Benzoylsuccinyl-CoA thiolase minibinder, 71 residues: going through the edits one at a time

The target is Benzoylsuccinyl-CoA thiolase from Actinomycetes (possibly one domain of it).

Target sequence: MPEVTSTQAAIDGWFATDDAGNPHLIGSKCPECGTYVFPPRENNCPNPACASDTLESVALSTRGTLWSYTENRYPPPAPYPAADPFEPFAIAAVELADEGIIVLGKVVEGTLAADLKVGMEMELATMTLFTDDDGVERLVHAWKVAR

Starting binder: RRFRRFAAFFGLRPVEGKDPEEALAIARALIGDDVVRVRQLFVDYDEERDRYSLFILATRKKGERRLYQLR

Predicted starting complex, target first:
């Protein structure tokens, strides 16, 4: 058996996981004009037509529509050919229709630009961003293609 | 901190306070005049290098949606 690791969020308060292991993003909503924002914050409604200085914490939609994406490919580098090869990954911009906002995130491992098409339905997931020096896996929100 | 240095985009925050015309002017200066609309700008701050990475969600003249990543 490989080593046992612990896991923690890379940034506290941006997502939560329910008892079944399903994640949701935590955002904020203006109670006056209904504008949503992510990442969450307590103040300063982003709607320029709104003077509210209070935002309320809310769970955001877990599905959205792929607005656009890009891929970070590994260029052949550096005189260090051996160690840890860079793995390409995609970044997705996913629009949450009910909230009217776009949330960027990494696409889960195994899915790259060739698997993506603007307009696809995407579902929220989590993935390990990195493992810190103490062996703790640091999680971030991610996007996967919805079934 | 240290984990923020590895994450070019996980700290991405929308750029606020810019009207649509201002956002478009920024996008055209950095990408080119084929950009006709900006949906949103995002930034990620690299504390180690004291640099911002800029992401631009834009629509081009032919309706094509693009995500641009600029340093």
């Amino acid at each position: 058996m490989p080593e046992v690791t612990s896991t923690q969020a890379a940034i506290d308060g941006w997502f939560a996981t329910d008892d079944a292991g399903n994640p949701h993003l935590i955002g904020s909503k203006c109670p006056e004009c209904g504008t949503y924002v992510f990442p969450p914050r307590e103040n300063n409604c982003p709607n320029p037509a709104c003077a509210s200085d209070t935002l309320e914490s809310v769970a955001l939609s877990t599905r959205g529509t792929l607005w656009s994406y890009t891929e970070n490919r590994y260029p052949p580098p550096a005189p260090y050919p051996a160690a840890d090869p860079f793995e390409p990954f995609a970044i997705a911009a996913v629009e949450l229709a009910d909230e009217g906002i776009i949330v960027l995130g990494k696409v889960v491992e195994g899915t790259l630009a060739a698997d993506l098409k603007v307009g696809m339905e995407m579902e929220l997931a989590t993935m390990t961003l990195f493992t810190d020096d103490d062996g703790v896996e640091r999680l971030v929100h991610a996007w996967k293609v919805a079934r | 901190r240290r984990f923020r240095r590895f994450a070019a985009f996980f700290g991405l925050r929308p750029v606020e306070g810019k009207d649509p015309e201002e956002a478009l002017a920024i996008a055209r200066a950095l990408i080119g005049d084929d950009v006709v609309r900006v949906r949103q700008l995002f930034v990620d701050y690299d504390e180690e290098r004291d640099r911002y990475s800029l992401f631009i969600l834009a629509t081009r003249k032919k309706g094509e949606r693009r995500l641009y990543q600029l340093r």

Every structure and every outcome below was computed; the changes in binding are predictions, and nobody measured them.

1. Candidate 1 made three replacements in the binder: F to M at position 10, R to M at position 39 and L to Y at position 57. F10 sat against the target's I11 and L129. R39 lay on W67 and I102, with a salt bridge to E95 and a side-chain H-bond to the backbone of G100. L57 covered W67, A93 and I102. As for this trio, the binder was predicted to end up binding far worse, so the starting design stayed the incumbent. The model found no trustworthy placement for the new side chains. One likely factor is that M carries no charge and cannot pair with E95, but the three changes can't be separated.

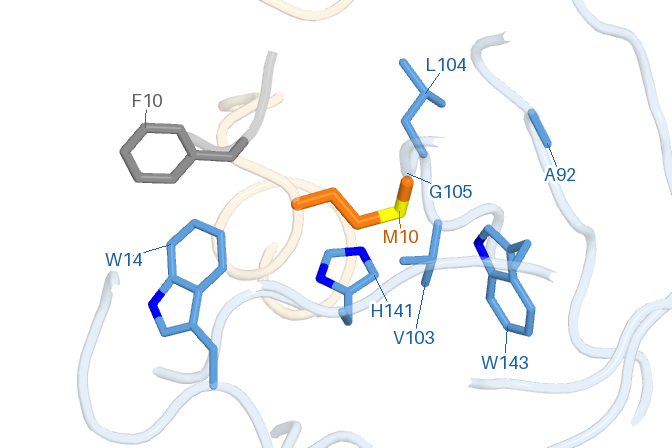
Close-up of F to M at position 10, laid onto the earlier design's pose, near the target's I11-side neighbors W14, L104 and G105; the old side chain is gray, the new one orange and the target blue. Here and below, any dashes link polar atoms that lie close in one sampled model; the text goes by what most predictions agree on, which may be fewer bonds.

2. Candidate 2 put V for R at position 13 and Q for R at position 71. R13 rested on the target's W14 and P39, while R71 had no lasting contact. Given these two, the binder was predicted to bind the target no differently, and the incumbent stayed. V13 let go of W14 and P39, Q71 found nothing, and the binder's F9 and F10 lost their contacts with I91 and L129. Those losses would suggest a penalty, so the contacts don't explain the tie.

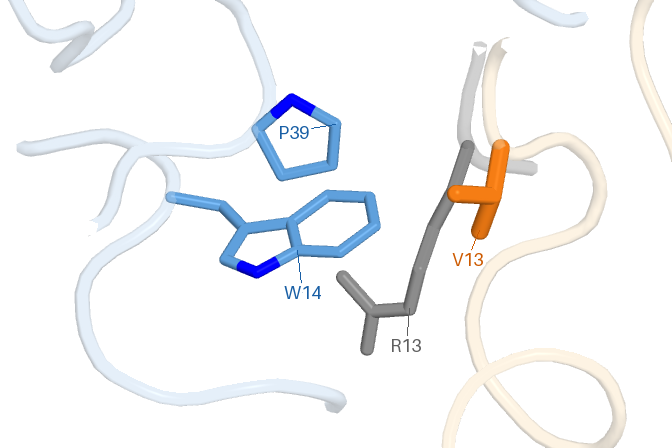
Close-up of R to V at position 13, with the target's W14 and P39.

3. Candidate 3 brought R to N at position 4, F to L at position 10 and L to V at position 12. R4 had no steady partner, F10 sat on the target's I11 and L129, and L12 sat on L104. The predictions gave reason to expect stronger binding from this set, and it became the new incumbent. L10 and V12 kept the same target contacts as the residues they replaced, and N4 gained a faint touch on F130. Perhaps smaller greasy side chains fill these spots well enough, though which replacement helped is unknown.

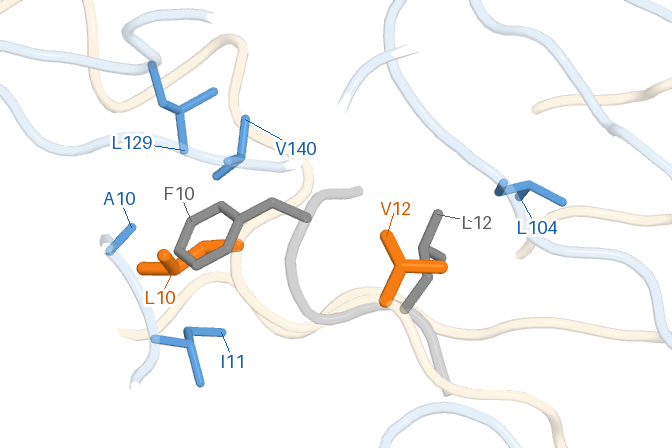
Close-up of F to L at position 10 and L to V at position 12, with the target's I11, L104 and L129.

4. Candidate 4 swapped R for K at position 39 and R for V at position 65. R39 still had its contacts with W67 and I102, its salt bridge to E95 and its H-bond to the G100 backbone. R65 lay on the target's W67, and its own backbone H-bonded to S68. The binder bearing both was predicted to stick to the target far worse than the incumbent, which stayed. No reliable pose came out. K39 keeps the positive charge, but V65 gives one up, which may be part of the problem.

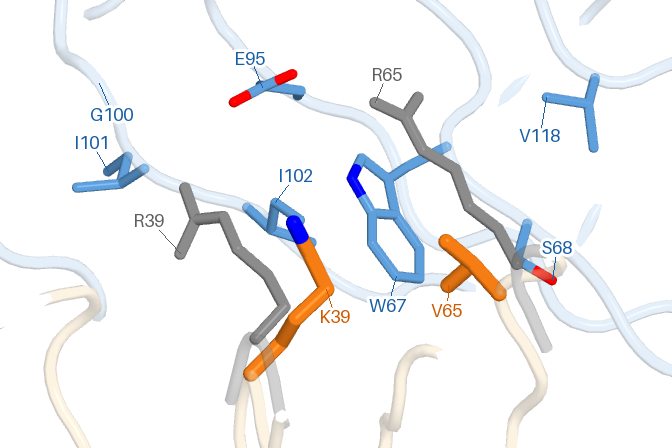
Close-up of R to K at position 39 and R to V at position 65, laid onto the earlier design's pose, with the target's W67, S68, E95 and G100.

5. Candidate 5 paired F to Y at position 6 with D to S at position 19. F6 only grazed the target's P81, and D19 touched nothing. So here's the deal with this pair: it was predicted to bind the target better, and it took over as incumbent. Y6 now rested on P76, S19 still had no contact, and the binder's V12 lost its hold on L104. An aromatic ring against a proline is a plausible gain, but the two replacements weren't tested apart.

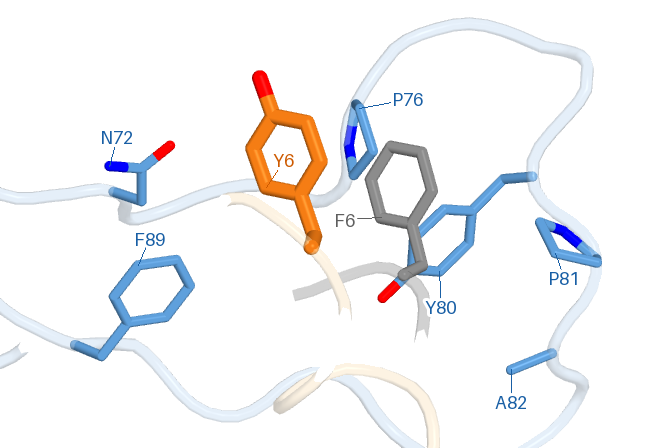
Close-up of F to Y at position 6, with the target's P76, Y80 and P81.

6. Candidate 6 introduced E for R at position 2 and L for P at position 14. R2 sat against the target's P81, and P14 lightly brushed V37, F38 and P39. As for these two together, the binder was predicted to end up binding far worse, and the incumbent held. E2 lost P81, and L14 kept only the light touches on V37 and F38. Elsewhere, E16 lost P46 and F42 lost I102, although V12 regained L104 and F55 reached I91. Reversing the charge at position 2 may have hurt, but L14 came along with it.

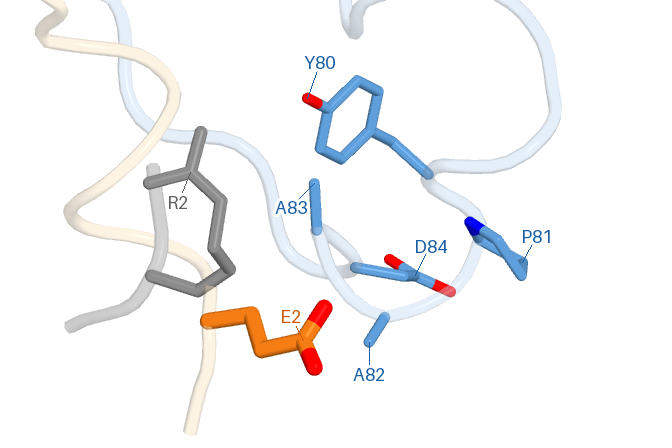
Close-up of R to E at position 2, with the target's Y80, P81 and D84.

7. Candidate 7 carried Y to L at position 6, E to Y at position 16 and R to K at position 51. Y6 rested on the target's P76, E16 formed a salt bridge with R41 and also touched P46, and R51 just reached P79. With all three, the binder was predicted to bind the target worse, and the incumbent stayed. L6 and K51 had no steady contacts. Y16 lay on V37, R41 and P46, so it gained surface, but an uncharged Y cannot replace a salt bridge, which may account for some of the loss.

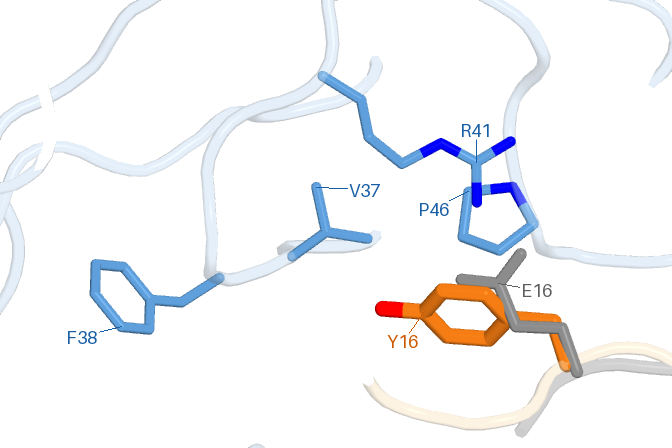
Close-up of E to Y at position 16, with the target's V37, R41 and P46.

8. Candidate 8 had F to K at position 9, R to L at position 13 and R to I at position 65. F9 sat on the target's I91, L104 and G105. R13 now only brushed W14 and P39, and R65 held W67 and S68 as before. There was reason to expect much weaker binding from this set, and the incumbent was kept. The model offered no dependable pose. A charged K where F had met greasy I91 and L104 is a likely poor fit, though not an isolated one.

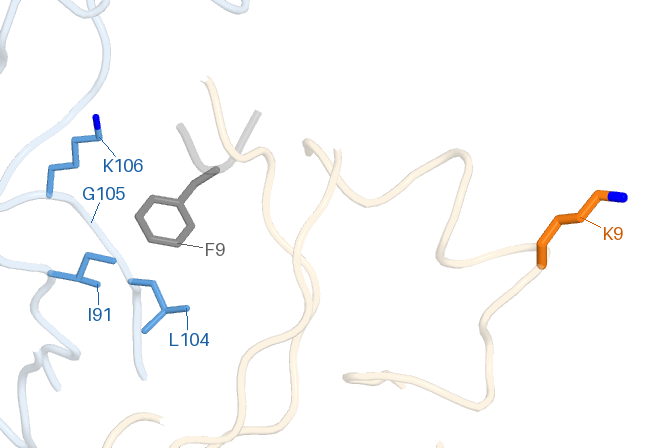
Close-up of F to K at position 9, laid onto the earlier design's pose, with the target's I91, L104, G105 and K106.

9. Candidate 9 took N to E at position 4, R to F at position 13 and R to P at position 71. All three old residues made only marginal contacts: N4 with the target's K106 and L129, R13 with W14 and P39, and R71 with P77. The binder bearing these was predicted to stick to the target far worse than the incumbent, which remained. The whole pose shifted, and none of the new residues held a steady contact. Nothing in the contacts singles out a culprit.

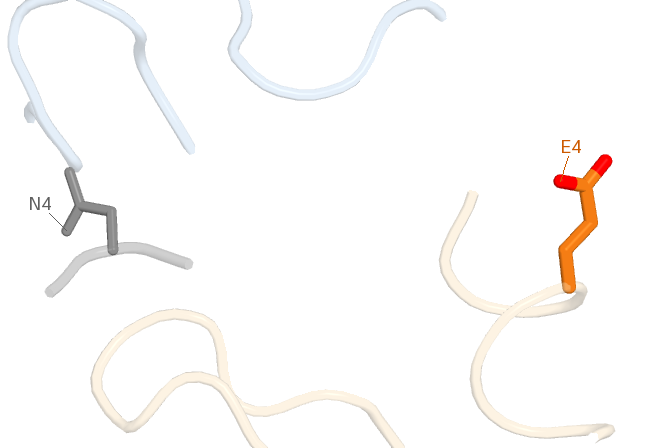
Close-up of N to E at position 4, with the old binder laid onto the new pose and no target residue close enough to be drawn.

10. Candidate 10 changed Y to D at position 6 and R to E at position 65. Y6 lay on the target's P76; R65 lay on W67, with its backbone H-bonded to S68. So here's the deal with this double variant: it was predicted to bind the target far worse, and the incumbent stayed. No credible placement emerged. D has no ring to set against P76, and E reverses the charge at position 65; either could matter.

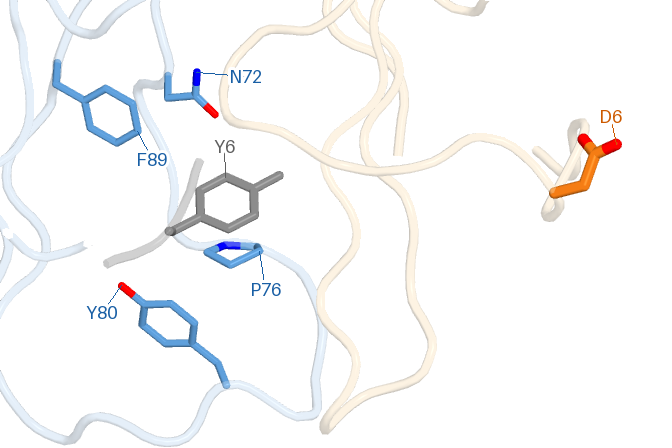
Close-up of Y to D at position 6, laid onto the earlier design's pose, with the target's N72, P76 and Y80.

11. Candidate 11 used Y to F at position 6, L to T at position 57 and R to L at position 65. The old residues touched the target's P76 (Y6), W67, A93 and I102 (L57), and W67 and S68 (R65). As for this trio, the binder was predicted to end up binding far worse, and the incumbent was unchanged. Again the modelled pose couldn't be trusted. T is smaller and more polar than L, so it probably covers W67 and I102 less well, but the other two changes cloud that reading.

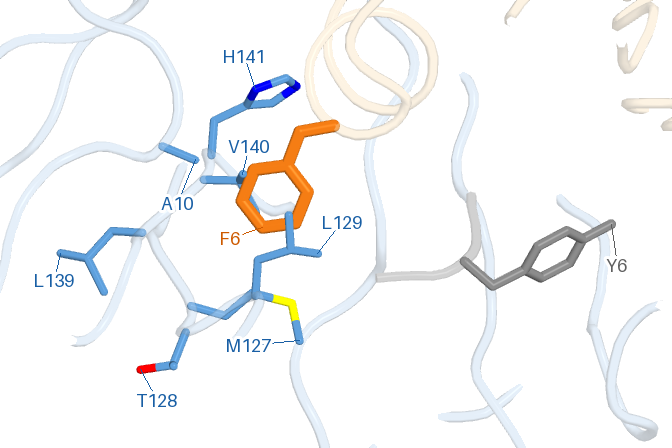
Close-up of Y to F at position 6, laid onto the earlier design's pose, with the target's A10, L129 and V140.

12. Candidate 12 set L to F at position 10, V to L at position 12 and R to Q at position 13, restoring the starting residues at 10 and 12. L10 touched the target's I11 and L129, V12 had moved onto W14 and P39, and R13 grazed those same two. With this set, the binder was predicted to bind the target worse, and the incumbent stayed. F10 actually touched more (A10, I11, L129 and V140), L12 returned to L104, and Q13 rested on P39. The contacts don't explain the drop.

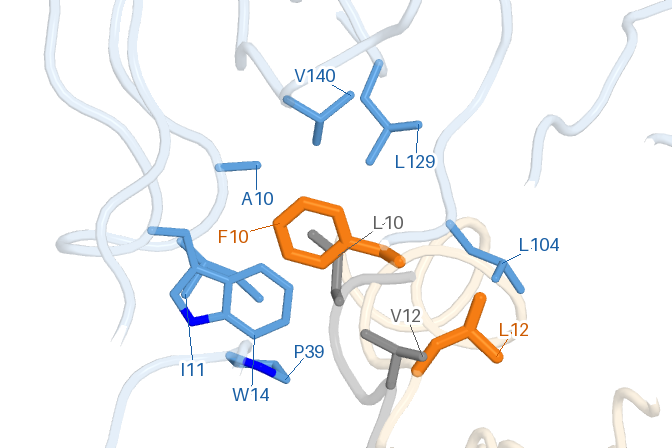
Close-up of L to F at position 10 and V to L at position 12, with the target's I11, W14, L104 and L129.

13. Candidate 13 combined R to K at position 5 with L to S at position 67. R5 touched nothing on the target. L67 lay on S68, Y69, T70 and I91, and its backbone H-bonded to S68. There was reason to expect far weaker binding, and the incumbent was retained. Neither new residue had a pose worth trusting. S is small and polar, so it likely gives up most of L67's greasy cover.

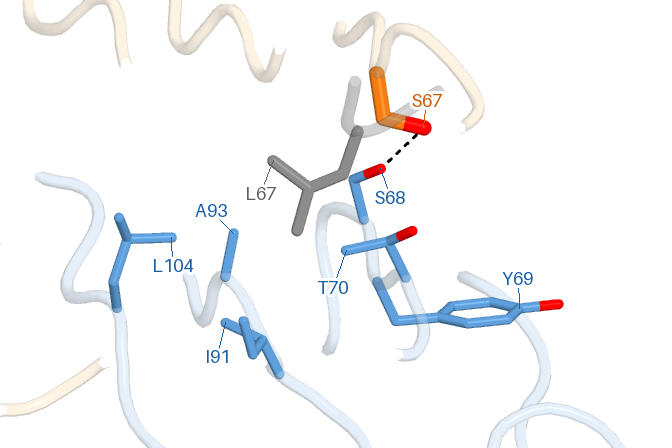
Close-up of L to S at position 67, with the target's S68, Y69, T70 and I91.

14. Candidate 14 tried R to Y at position 5 and R to L at position 65. R5 had no target contact, and R65 had its usual place on W67 and S68. The binder bearing both was predicted to stick to the target far worse than the incumbent, which stayed. The model could not place it reliably. L65 lacks R's charge and polarity, a plausible cause given that R5 touched nothing, but not a proven one.

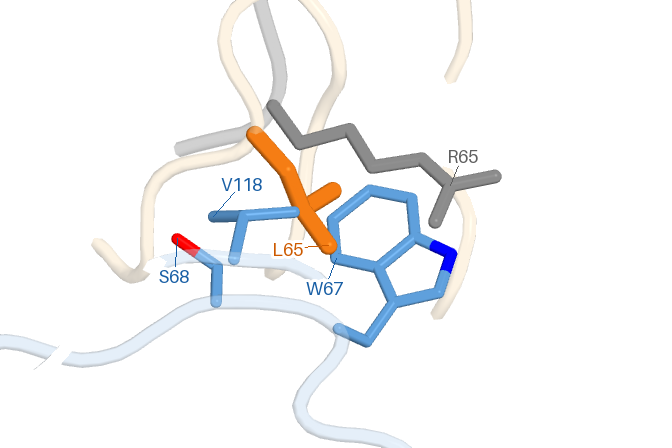
Close-up of R to L at position 65, laid onto the earlier design's pose, with the target's W67, S68 and V118.

15. Candidate 15 joined R to L at position 5 with F to L at position 42. R5 was without a partner, while F42 sat on the target's I102 and L104. So here's the deal with this pair: it was predicted to bind the target far worse, and the incumbent stood. L5 just reached L129, and L42 kept L104 but lost I102. The smaller L probably covers less than F did, though that seems a modest loss for so large a drop.

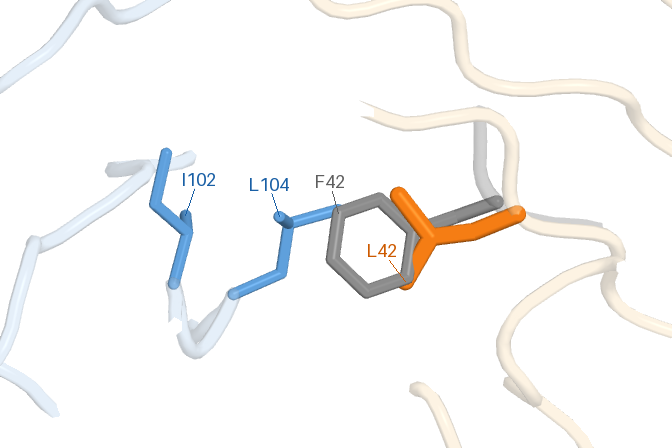
Close-up of F to L at position 42, with the target's I102 and L104.

16. Candidate 16 replaced Y with R at position 6, R with W at position 65 and Q with F at position 69. Y6 sat on the target's P76, R65 on W67 with its backbone H-bond to S68, and Q69 H-bonded to N72. As for this set, the binder was predicted to end up binding far worse, and the incumbent stayed. No convincing pose appeared. F's side chain cannot H-bond to N72, which may have contributed alongside the other two changes.

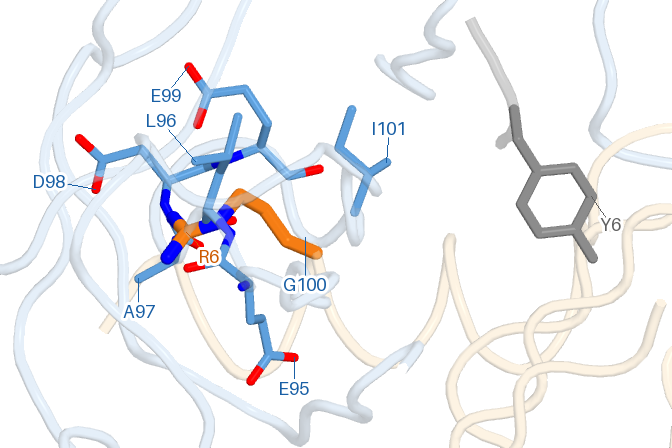
Close-up of Y to R at position 6, laid onto the earlier design's pose, with the target's E95, E99 and G100.

That leaves candidate 5 as the overall best, carrying N4, Y6, L10, V12 and S19. It was predicted to bind far better than the starting design.

Final binder: RRFNRYAAFLGVRPVEGKSPEEALAIARALIGDDVVRVRQLFVDYDEERDRYSLFILATRKKGERRLYQLR

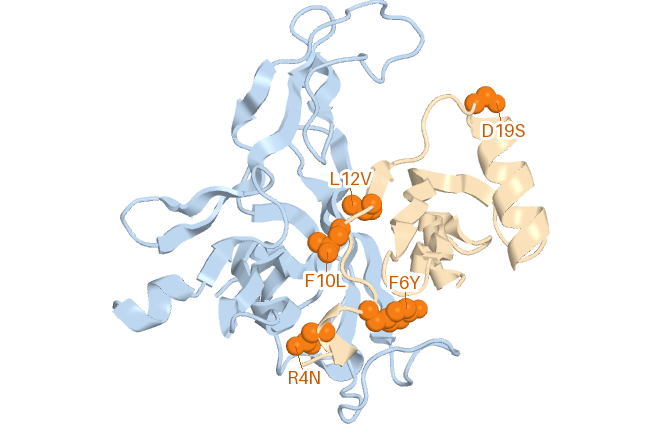
The whole final complex, with the target pale blue, the binder pale orange and the side chains that differ from the start shown as orange spheres.

So what does this target want? The predictions favor a greasy core on the binder: F9, F42, F55, L57 and L67, set against the target's W67, I91, I102 and L104. Polar or smaller replacements at 9, 42, 57 and 67 all came in losing sets, as did the larger Y at 57. Around that core, keep R39 for E95 and G100, E16 for R41, and Q69 for N72. Keep R65 on W67 too: V, I, E, L and W there all fell in sets predicted far worse, though never alone. At position 6, Y looks best for P76, since L, D, F and R all sat in losing sets. Positions 10 and 12 want greasy side chains, with L and V favored over F and L, but only as part of groups. Position 13 seems to tolerate V; L, F and Q there are unresolved. Avoid a negative charge at position 2, with the caveat that it was tested only alongside a change at 14. Be wary of position 5 as well: K, Y and L all appeared in losing sets, even though R5 touches nothing on the target.